Substitutions in a minibinder designed against a Fur family zinc uptake regulator

The target is a zinc uptake regulator of the Fur family from Pseudomonadota: MSVDIEQIIKKSREVCASAGTKLTHKRKNVLMVLLASATPLSAYEIVDRYKAQFQESLPVMSVYRMLDFLIQEKLVHKLETAGQYMSCAHIACDHQHETPQFLICDRCGSVKEVGIKKRIIEELERSIQSTGFMLAQKQLELHGVCEHCQSHPA

The starting design is a 68-residue minibinder: GPLTPAERARALALLDEIERLARRAGREEDAEQLRRDFRRASPEDERTVYRIGLDLRFFLRRQLRAQQ

This is the structural model for those sequences.
């Protein structure tokens, strides 16, 4: 997919400004690293790529603080089970969507963000809770095989 | 928030494991920095450094598997 990173960055600045916050130079650069990546990245991979792209090293603690900010502004998602981060697919999009769910390809590591209707998630929660198990979060990280990898079997 | 005594013991053990993994992965500076960060952390930041340690261990284990 062709992505206009400049347009996404401009929208991201607008989102931050509307929230009373600021997309600083370093916060923008972390977001750019994620936008340029085809797969989610750990904070340590972000440090490595940031250095390669911008010729400047960031402490990993600083990267974590910037990621926390970007998640708060809904510009970045954390994949909890993998300890990895990705840019939100809907930064330039104005549609309201429900809880994002993530489809993870076990062959190539690509991740697709999908919206699932709230009623479906609520039914899942009720079924789980009827067993006495309390679900800690509503975000699903589902594993499978993407369309590309299905078309190119090993 | 601050780590409980049991969590602190696990964090110190985690740091030792990370140092061993990092030596194998060629990332000794990352492990050294994490130990410095933990030593210098305020009580309110210790849990954040511990979270970072768990992520670093995960990353190092993945890198080592990819090197096989």
């Amino acid at each position: 997919m062709s992505v206009d990173i400049e347009q996404i960055i401009k929208k991201s600045r607008e989102v931050c400004a509307s929230a009373g916050t600021k997309l600083t130079h370093k916060r923008k650069n972390v977001l750019m690293v994620l936008l340029a990546s085809a797969t989610p990245l750990s904070a340590y991979e972000i440090v490595d790529r940031y250095k390669a792209q911008f010729q400047e090293s960031l402490p990993v603690m600083s990267v974590y603080r910037m990621l926390d900010f970007l998640i708060q502004e809904k510009l970045v998602h954390k994949l909890e089970t993998a300890g990895q981060y990705m840019s939100c697919a809907h930064i330039a999009c104005d549609h309201q969507h429900e809880t994002p769910q993530f489809l993870i390809c076990d062959r190539c590591g690509s991740v697709k963000e999908v919206g699932i209707k709230k009623r479906i998630i609520e039914e899942l929660e009720r079924s789980i809770q009827s067993t006495g198990f309390m679900l800690a979060q509503k975000q699903l990280e589902l594993h499978g095989v993407c369309e590309h990898c299905q078309s190119h079997p090993a | 928030g601050p780590l409980t005594p049991a969590e602190r013991a696990r964090a110190l053990a985690l740091l030792d494991e990370i140092e061993r993994l990092a030596r194998r992965a060629g990332r000794e500076e990352d492990a050294e920095q994490l130990r410095r960060d933990f030593r210098r952390a305020s009580p309110e930041d210790e849990r954040t450094v511990y979270r970072i340690g768990l992520d670093l261990r995960f990353f190092l284990r993945r890198q080592l598997r990819a090197q096989q």

The site on the target is largely helical. Tyr44, Val47, Val60, Met61 and Tyr64 offer aromatic and nonpolar surface, with acidic Glu45 and Asp48 alongside and Lys78 and Ala82 nearby. The binder meets it with its second and third helices. All structures and binding effects here are model predictions, and experiments might show otherwise. Each trial alters the binder and is compared with the parent, the best design up to that point.

Trial 1 changes leucine 56 to phenylalanine in the third helix, which is predicted to improve binding. Both side chains pack against target Tyr44, but the aromatic ring probably offers the tyrosine a broader surface. Phe56 is carried forward.

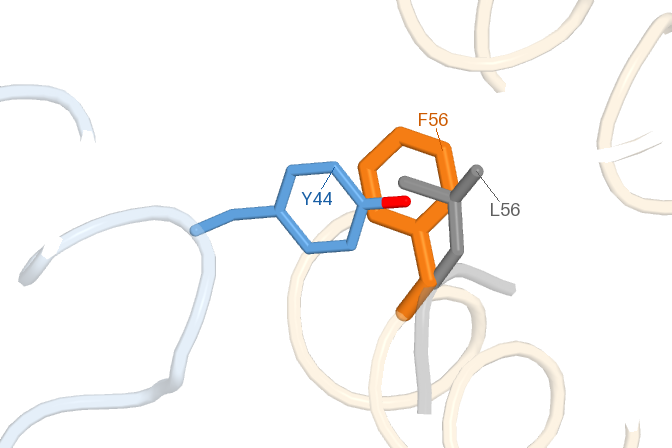
Leucine 56 to phenylalanine beside target Tyr44, with the old side chain gray, the new one orange and target residues blue. Each close-up shows one of several predicted models, with close polar atoms joined by dashes; the text goes by what most predictions agree on, which may be fewer bonds.

In trial 2, isoleucine 52 to methionine, also in the third helix, computed binding goes down. Ile52 lies against target Tyr44, Val60, Met61 and Tyr64. Met52 keeps the last three but trades the Tyr44 packing for a backbone hydrogen bond. Binder Asp30 also loses its packing on Tyr44, and binder Phe59 leaves target Ser42, so in this parent the exchange may loosen the fit around Tyr44.

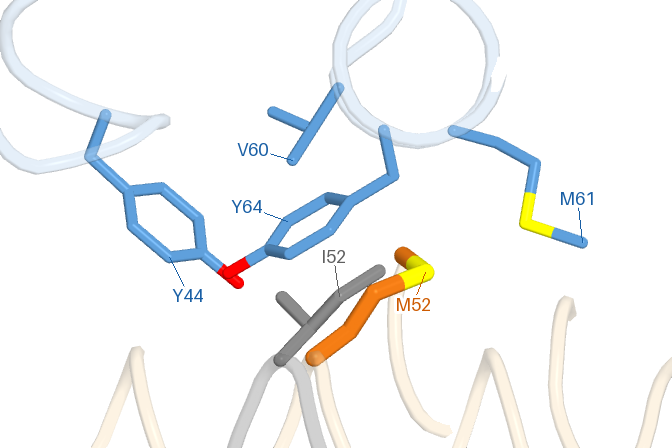
Isoleucine 52 to methionine among target Tyr44, Val60, Met61 and Tyr64.

Trial 3 combines leucine 34 to phenylalanine, arginine 51 to leucine and phenylalanine 58 to proline, and is predicted to be neutral. Position 34, in the second helix, only grazes target Tyr44 either way. In the third helix, Leu51 gives up a salt bridge to target Asp68 but removes a positive charge from near target Lys78. Pro58 loses most of the contact with target Thr81 and Ala82, while binder Arg62 gains contacts with Ala82 and Gln84. These effects may cancel, and the parent stays.

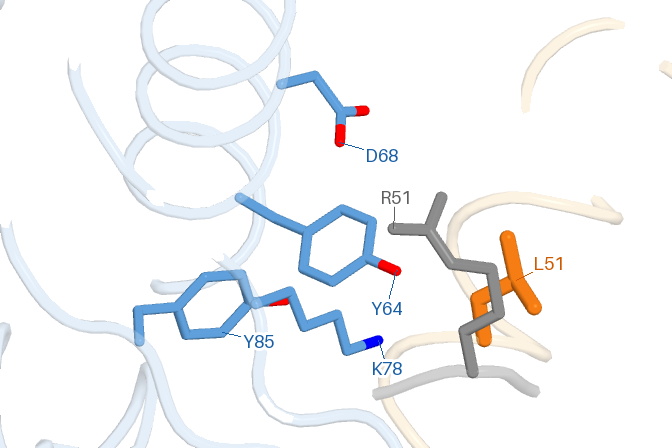
Arginine 51 to leucine with target Tyr64, Asp68, Lys78 and Tyr85.

Trial 4 makes three substitutions, aspartate 30 to phenylalanine, aspartate 45 to glutamate and isoleucine 52 to methionine, which together are expected to help. Asp30, in the second helix, packs only on target Tyr44, whereas Phe30 also reaches Val47 and Val60, a nonpolar patch suited to a ring. Binder Glu45 keeps the aspartate's contacts with target Met61 and Arg65, and Met52 sits as in trial 2. Binder Gln33 gains a hydrogen bond to the target Val60 backbone, though binder Thr48 leaves Met61 and binder Asp55 leaves Lys78 and Gly83. This trial cannot divide the credit, and all three substitutions enter the parent.

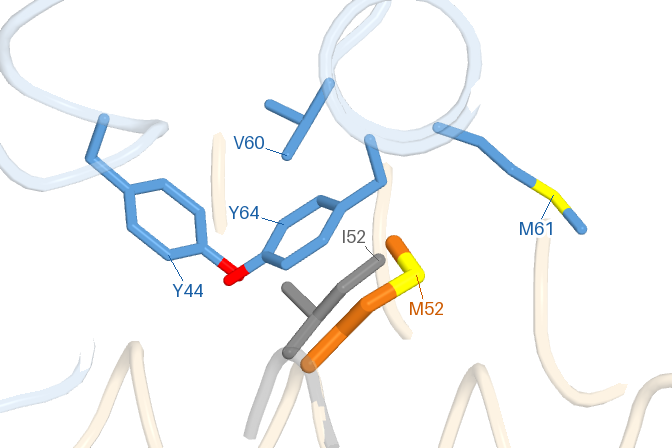
Isoleucine 52 to methionine with target Tyr44, Val60, Met61 and Tyr64.

Trial 5 changes arginine 27 to lysine, glutamate 45 to lysine and arginine 62 to tyrosine, and is predicted to impair binding severely. The original residues form salt bridges with target Asp48, Arg65 and Glu45, respectively. The variant cannot be placed reliably on the target. Reversing the charge that faces Arg65 is a plausible cause, but no single substitution can be blamed.

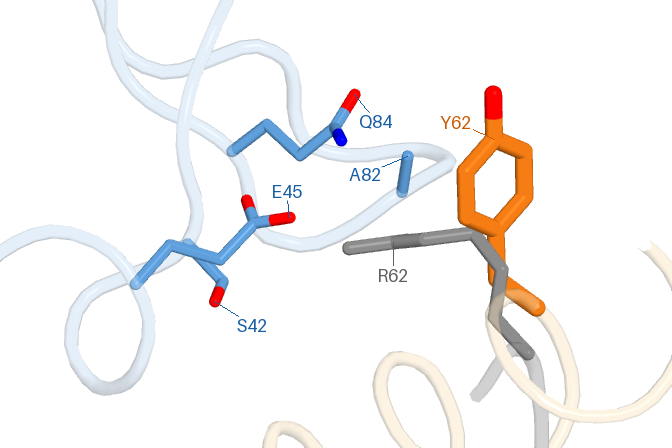
Arginine 62 to tyrosine near target Ser42, Glu45, Ala82 and Gln84.

Phenylalanine 59 to aspartate, in trial 6, is expected to hurt. Phe59, in the third helix, rests on target Tyr44 and Glu45. Asp59 hydrogen bonds to target Ser42 instead, but puts a negative charge near target Glu45, and binder Gln33 loses its bond to Val60. The new polar contact apparently does not repay the lost packing and the repulsion.

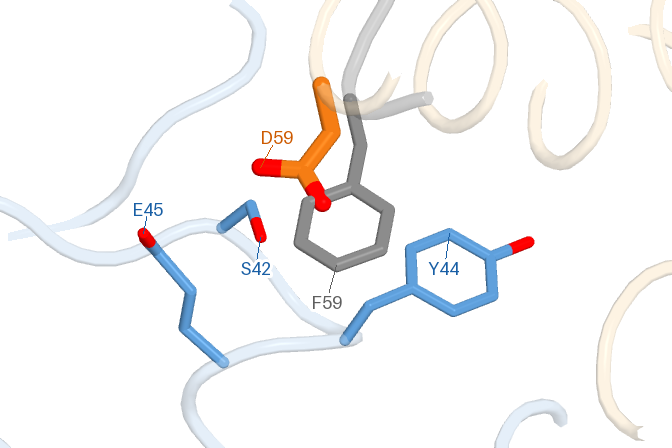
Phenylalanine 59 to aspartate beside target Ser42, Tyr44 and Glu45.

With phenylalanine 30 to leucine, trial 7 is inferior by the score. The ring covers target Tyr44, Val47 and Val60, while leucine only brushes Tyr44 and Val60. Nonpolar character alone seems insufficient without the reach to span this patch.

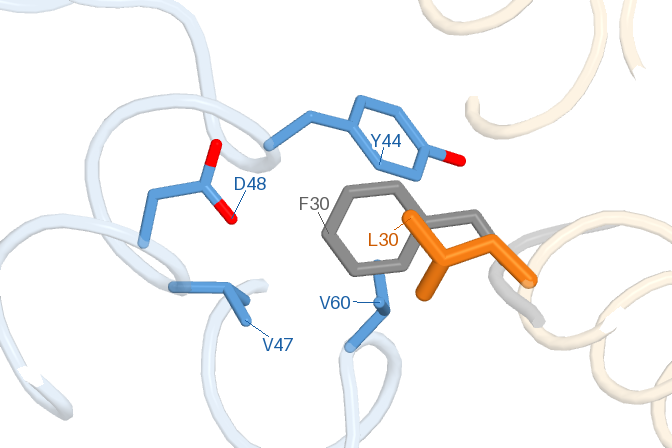
Phenylalanine 30 to leucine with target Tyr44, Val47, Asp48 and Val60.

Trial 8, arginine 62 to serine, leaves computed binding about the same. The salt bridge to target Glu45 disappears, and serine finds no lasting partner. Binder Glu45 also loses its bridge to target Arg65. Neither ion pair appears to contribute much, and the parent is retained.

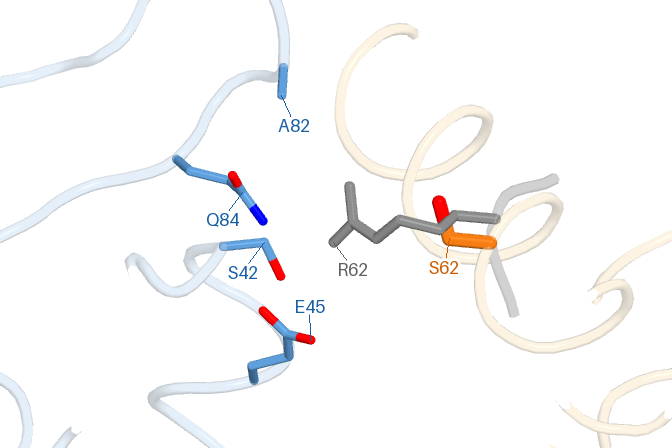
Arginine 62 to serine near target Ser42, Glu45, Ala82 and Gln84.

In trial 9, phenylalanine 56 to alanine is predicted to be strongly deleterious. Alanine still touches target Tyr44, but binder Phe30 leaves Val47 and Val60, and binder Arg27 loses its salt bridge to Asp48. New contacts from binder Thr48 to Met61 and Tyr64, and from binder Arg51 to Asp68, do not compensate. The ring at position 56 may help hold the second helix in place against the target.

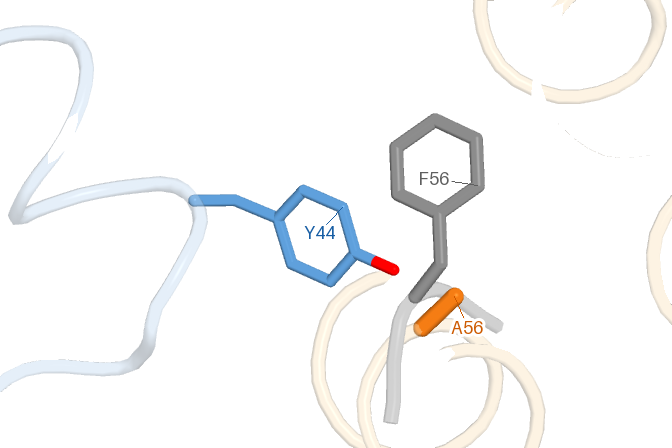
Phenylalanine 56 to alanine beside target Tyr44.

Trial 10 returns phenylalanine 30 to aspartate, and computed binding goes down sharply. Asp30 makes no stable contact in place of the packing on target Tyr44, Val47 and Val60, and binder Gln33 loses its hydrogen bond. This isolates Phe30 as an important part of the trial 4 combination and suggests that a small charged group suits the patch poorly.

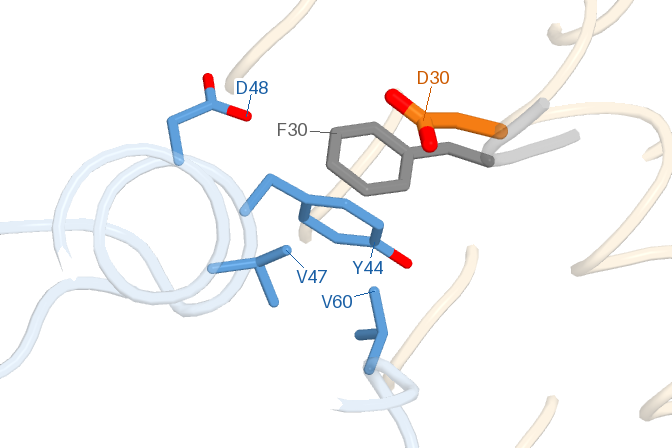
Phenylalanine 30 to aspartate with target Tyr44, Val47, Asp48 and Val60.

Phenylalanine 56 to asparagine, in trial 11, is expected to hurt greatly. The ring that lies on target Tyr44 becomes a small polar amide, and the model finds no dependable binding arrangement. As with alanine, the likely problem is the loss of nonpolar bulk.

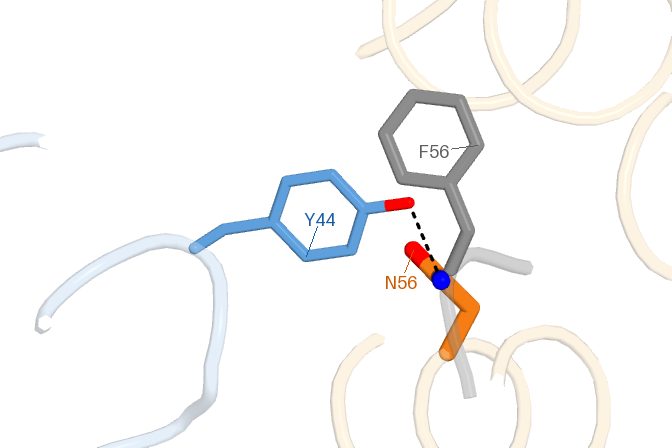
Phenylalanine 56 to asparagine beside target Tyr44.

Trial 12, phenylalanine 59 to glycine, is far inferior by the score. No side chain remains to cover target Tyr44 and Glu45, and the binder's position becomes uncertain. Glycine may also weaken the helix. Together with trial 6, this suggests that the ring's packing matters.

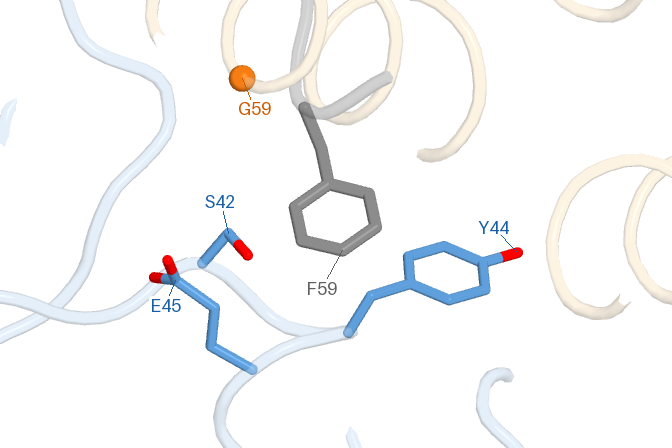
Phenylalanine 59 to glycine beside target Ser42, Tyr44 and Glu45.

Trial 13 combines aspartate 37 to isoleucine, methionine 52 to leucine and phenylalanine 56 to tryptophan, and is predicted to impair binding greatly. In the parent, Asp37 in the second helix only skims target Met61, while Met52 and Phe56 both engage target Tyr44. No trustworthy complex emerges for the variant. Branched leucine or bulkier tryptophan could disturb the fit, but their effects cannot be separated from each other or from that of Ile37.

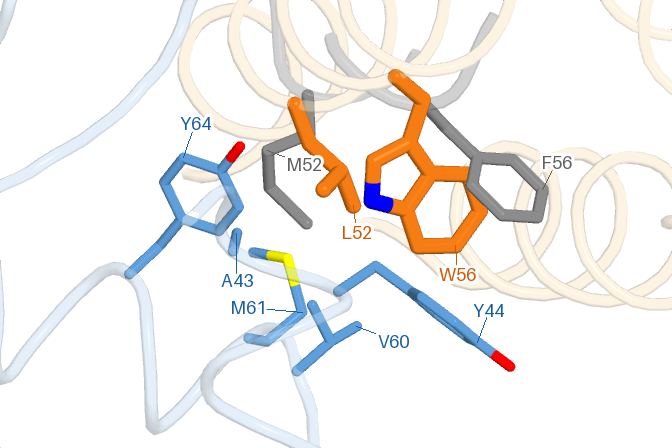
Methionine 52 to leucine and phenylalanine 56 to tryptophan with target Ala43, Tyr44, Val60, Met61 and Tyr64.

In trial 14, phenylalanine 58 to asparagine is predicted to be neutral. Phe58 packs on target Ala82, whereas asparagine makes only glancing contact with Thr81 and Ala82. This ring seems to add little, and the parent is unchanged.

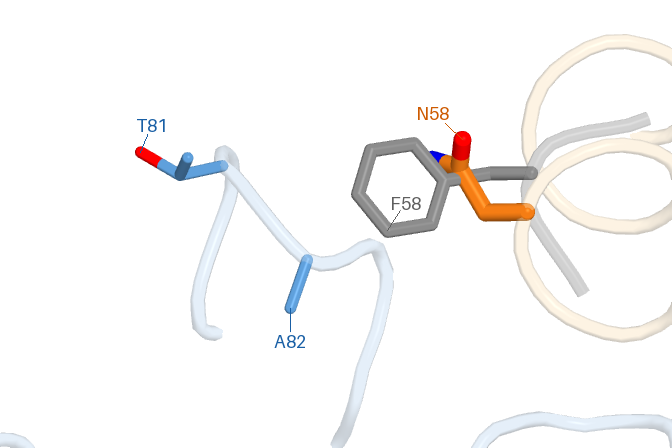
Phenylalanine 58 to asparagine beside target Thr81 and Ala82.

Trial 15 returns methionine 52 to isoleucine, and computed binding falls steeply. The parent's Met52 packs on target Val60, Met61 and Tyr64 and makes a backbone hydrogen bond to Tyr44, but the isoleucine variant has no well-defined placement. The preference is the reverse of that in trial 2, when the binder had aspartate at positions 30 and 45. One possibility is that flexible, unbranched methionine accommodates Phe30, which shares Tyr44 and Val60 with it, better than isoleucine can.

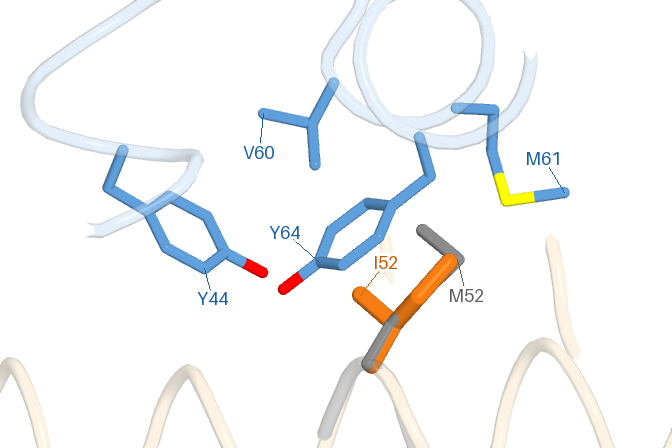
Methionine 52 to isoleucine among target Tyr44, Val60, Met61 and Tyr64.

Phenylalanine 58 to leucine, in trial 16, is predicted to be beneficial. Leucine keeps the packing on target Ala82. Binder Asp55 regains its salt bridge to Lys78 and its contact with Gly83, and binder Arg62 hydrogen bonds to the Ala82 backbone, though binder Glu45 loses its bridge to Arg65. Leucine may let the helix settle closer while keeping the nonpolar contact that asparagine largely lacks. Leu58 joins the parent.

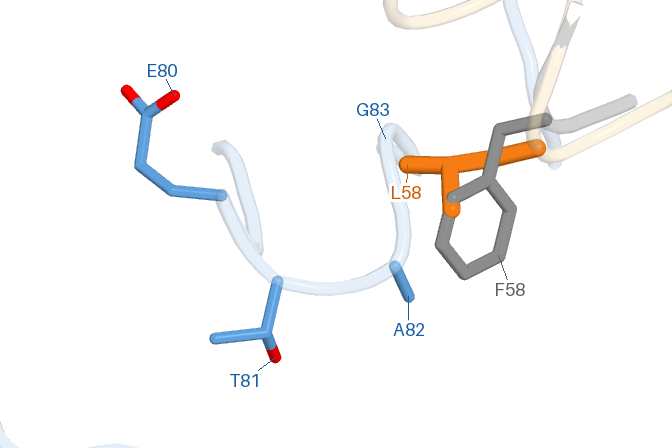
Phenylalanine 58 to leucine with target Glu80, Thr81, Ala82 and Gly83.

Trial 17 changes glutamine 33 to glutamate in the second helix, with little effect on computed binding. Both residues hydrogen bond to the backbone of target Val60, and glutamate also packs on that residue. The contact appears to tolerate either an amide or a carboxylate, and Gln33 stays.

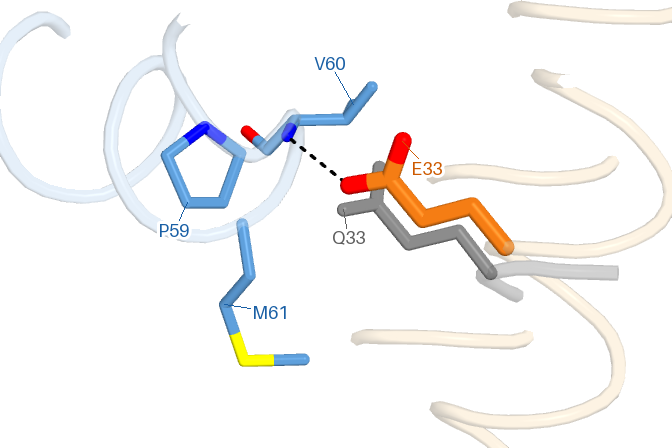
Glutamine 33 to glutamate beside target Pro59, Val60 and Met61.

The best design comes from trial 16 and carries Phe30, Glu45, Met52, Phe56 and Leu58. It is predicted to bind far better than the starting design, with a confidently modelled interface. Its sequence is: GPLTPAERARALALLDEIERLARRAGREEFAEQLRRDFRRASPEEERTVYRMGLDFRLFLRRQLRAQQ

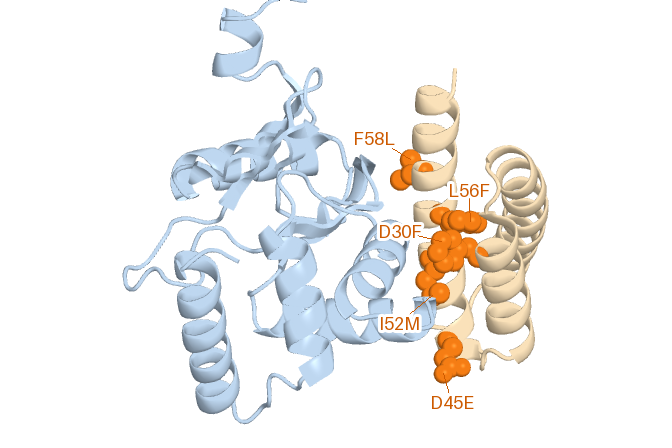
The whole final complex, with the target pale blue, the binder pale orange and side chains that differ from the start as orange spheres.

The predictions favor a binder that surrounds target Tyr44 with aromatic side chains. Phenylalanine is preferred at binder position 30, where it also spans target Val47 and Val60, and at positions 56 and 59. Position 52 needs to cover target Val60, Met61 and Tyr64, and methionine is favored there only in the background containing Phe30 and binder Glu45. Beside target Ala82, leucine at position 58 does better than a ring.

Polar contacts complete the modelled interface, including binder Arg27 with target Asp48 and binder Asp55 with target Tyr64 and Lys78, though neither binder residue is tested alone. Positions 33 and 62 tolerate the single substitutions tried. The predictions argue against small or polar residues at positions 30, 56 and 59, against a negative charge facing target Glu45, and against assuming that a preference at position 52 survives changes elsewhere in the interface.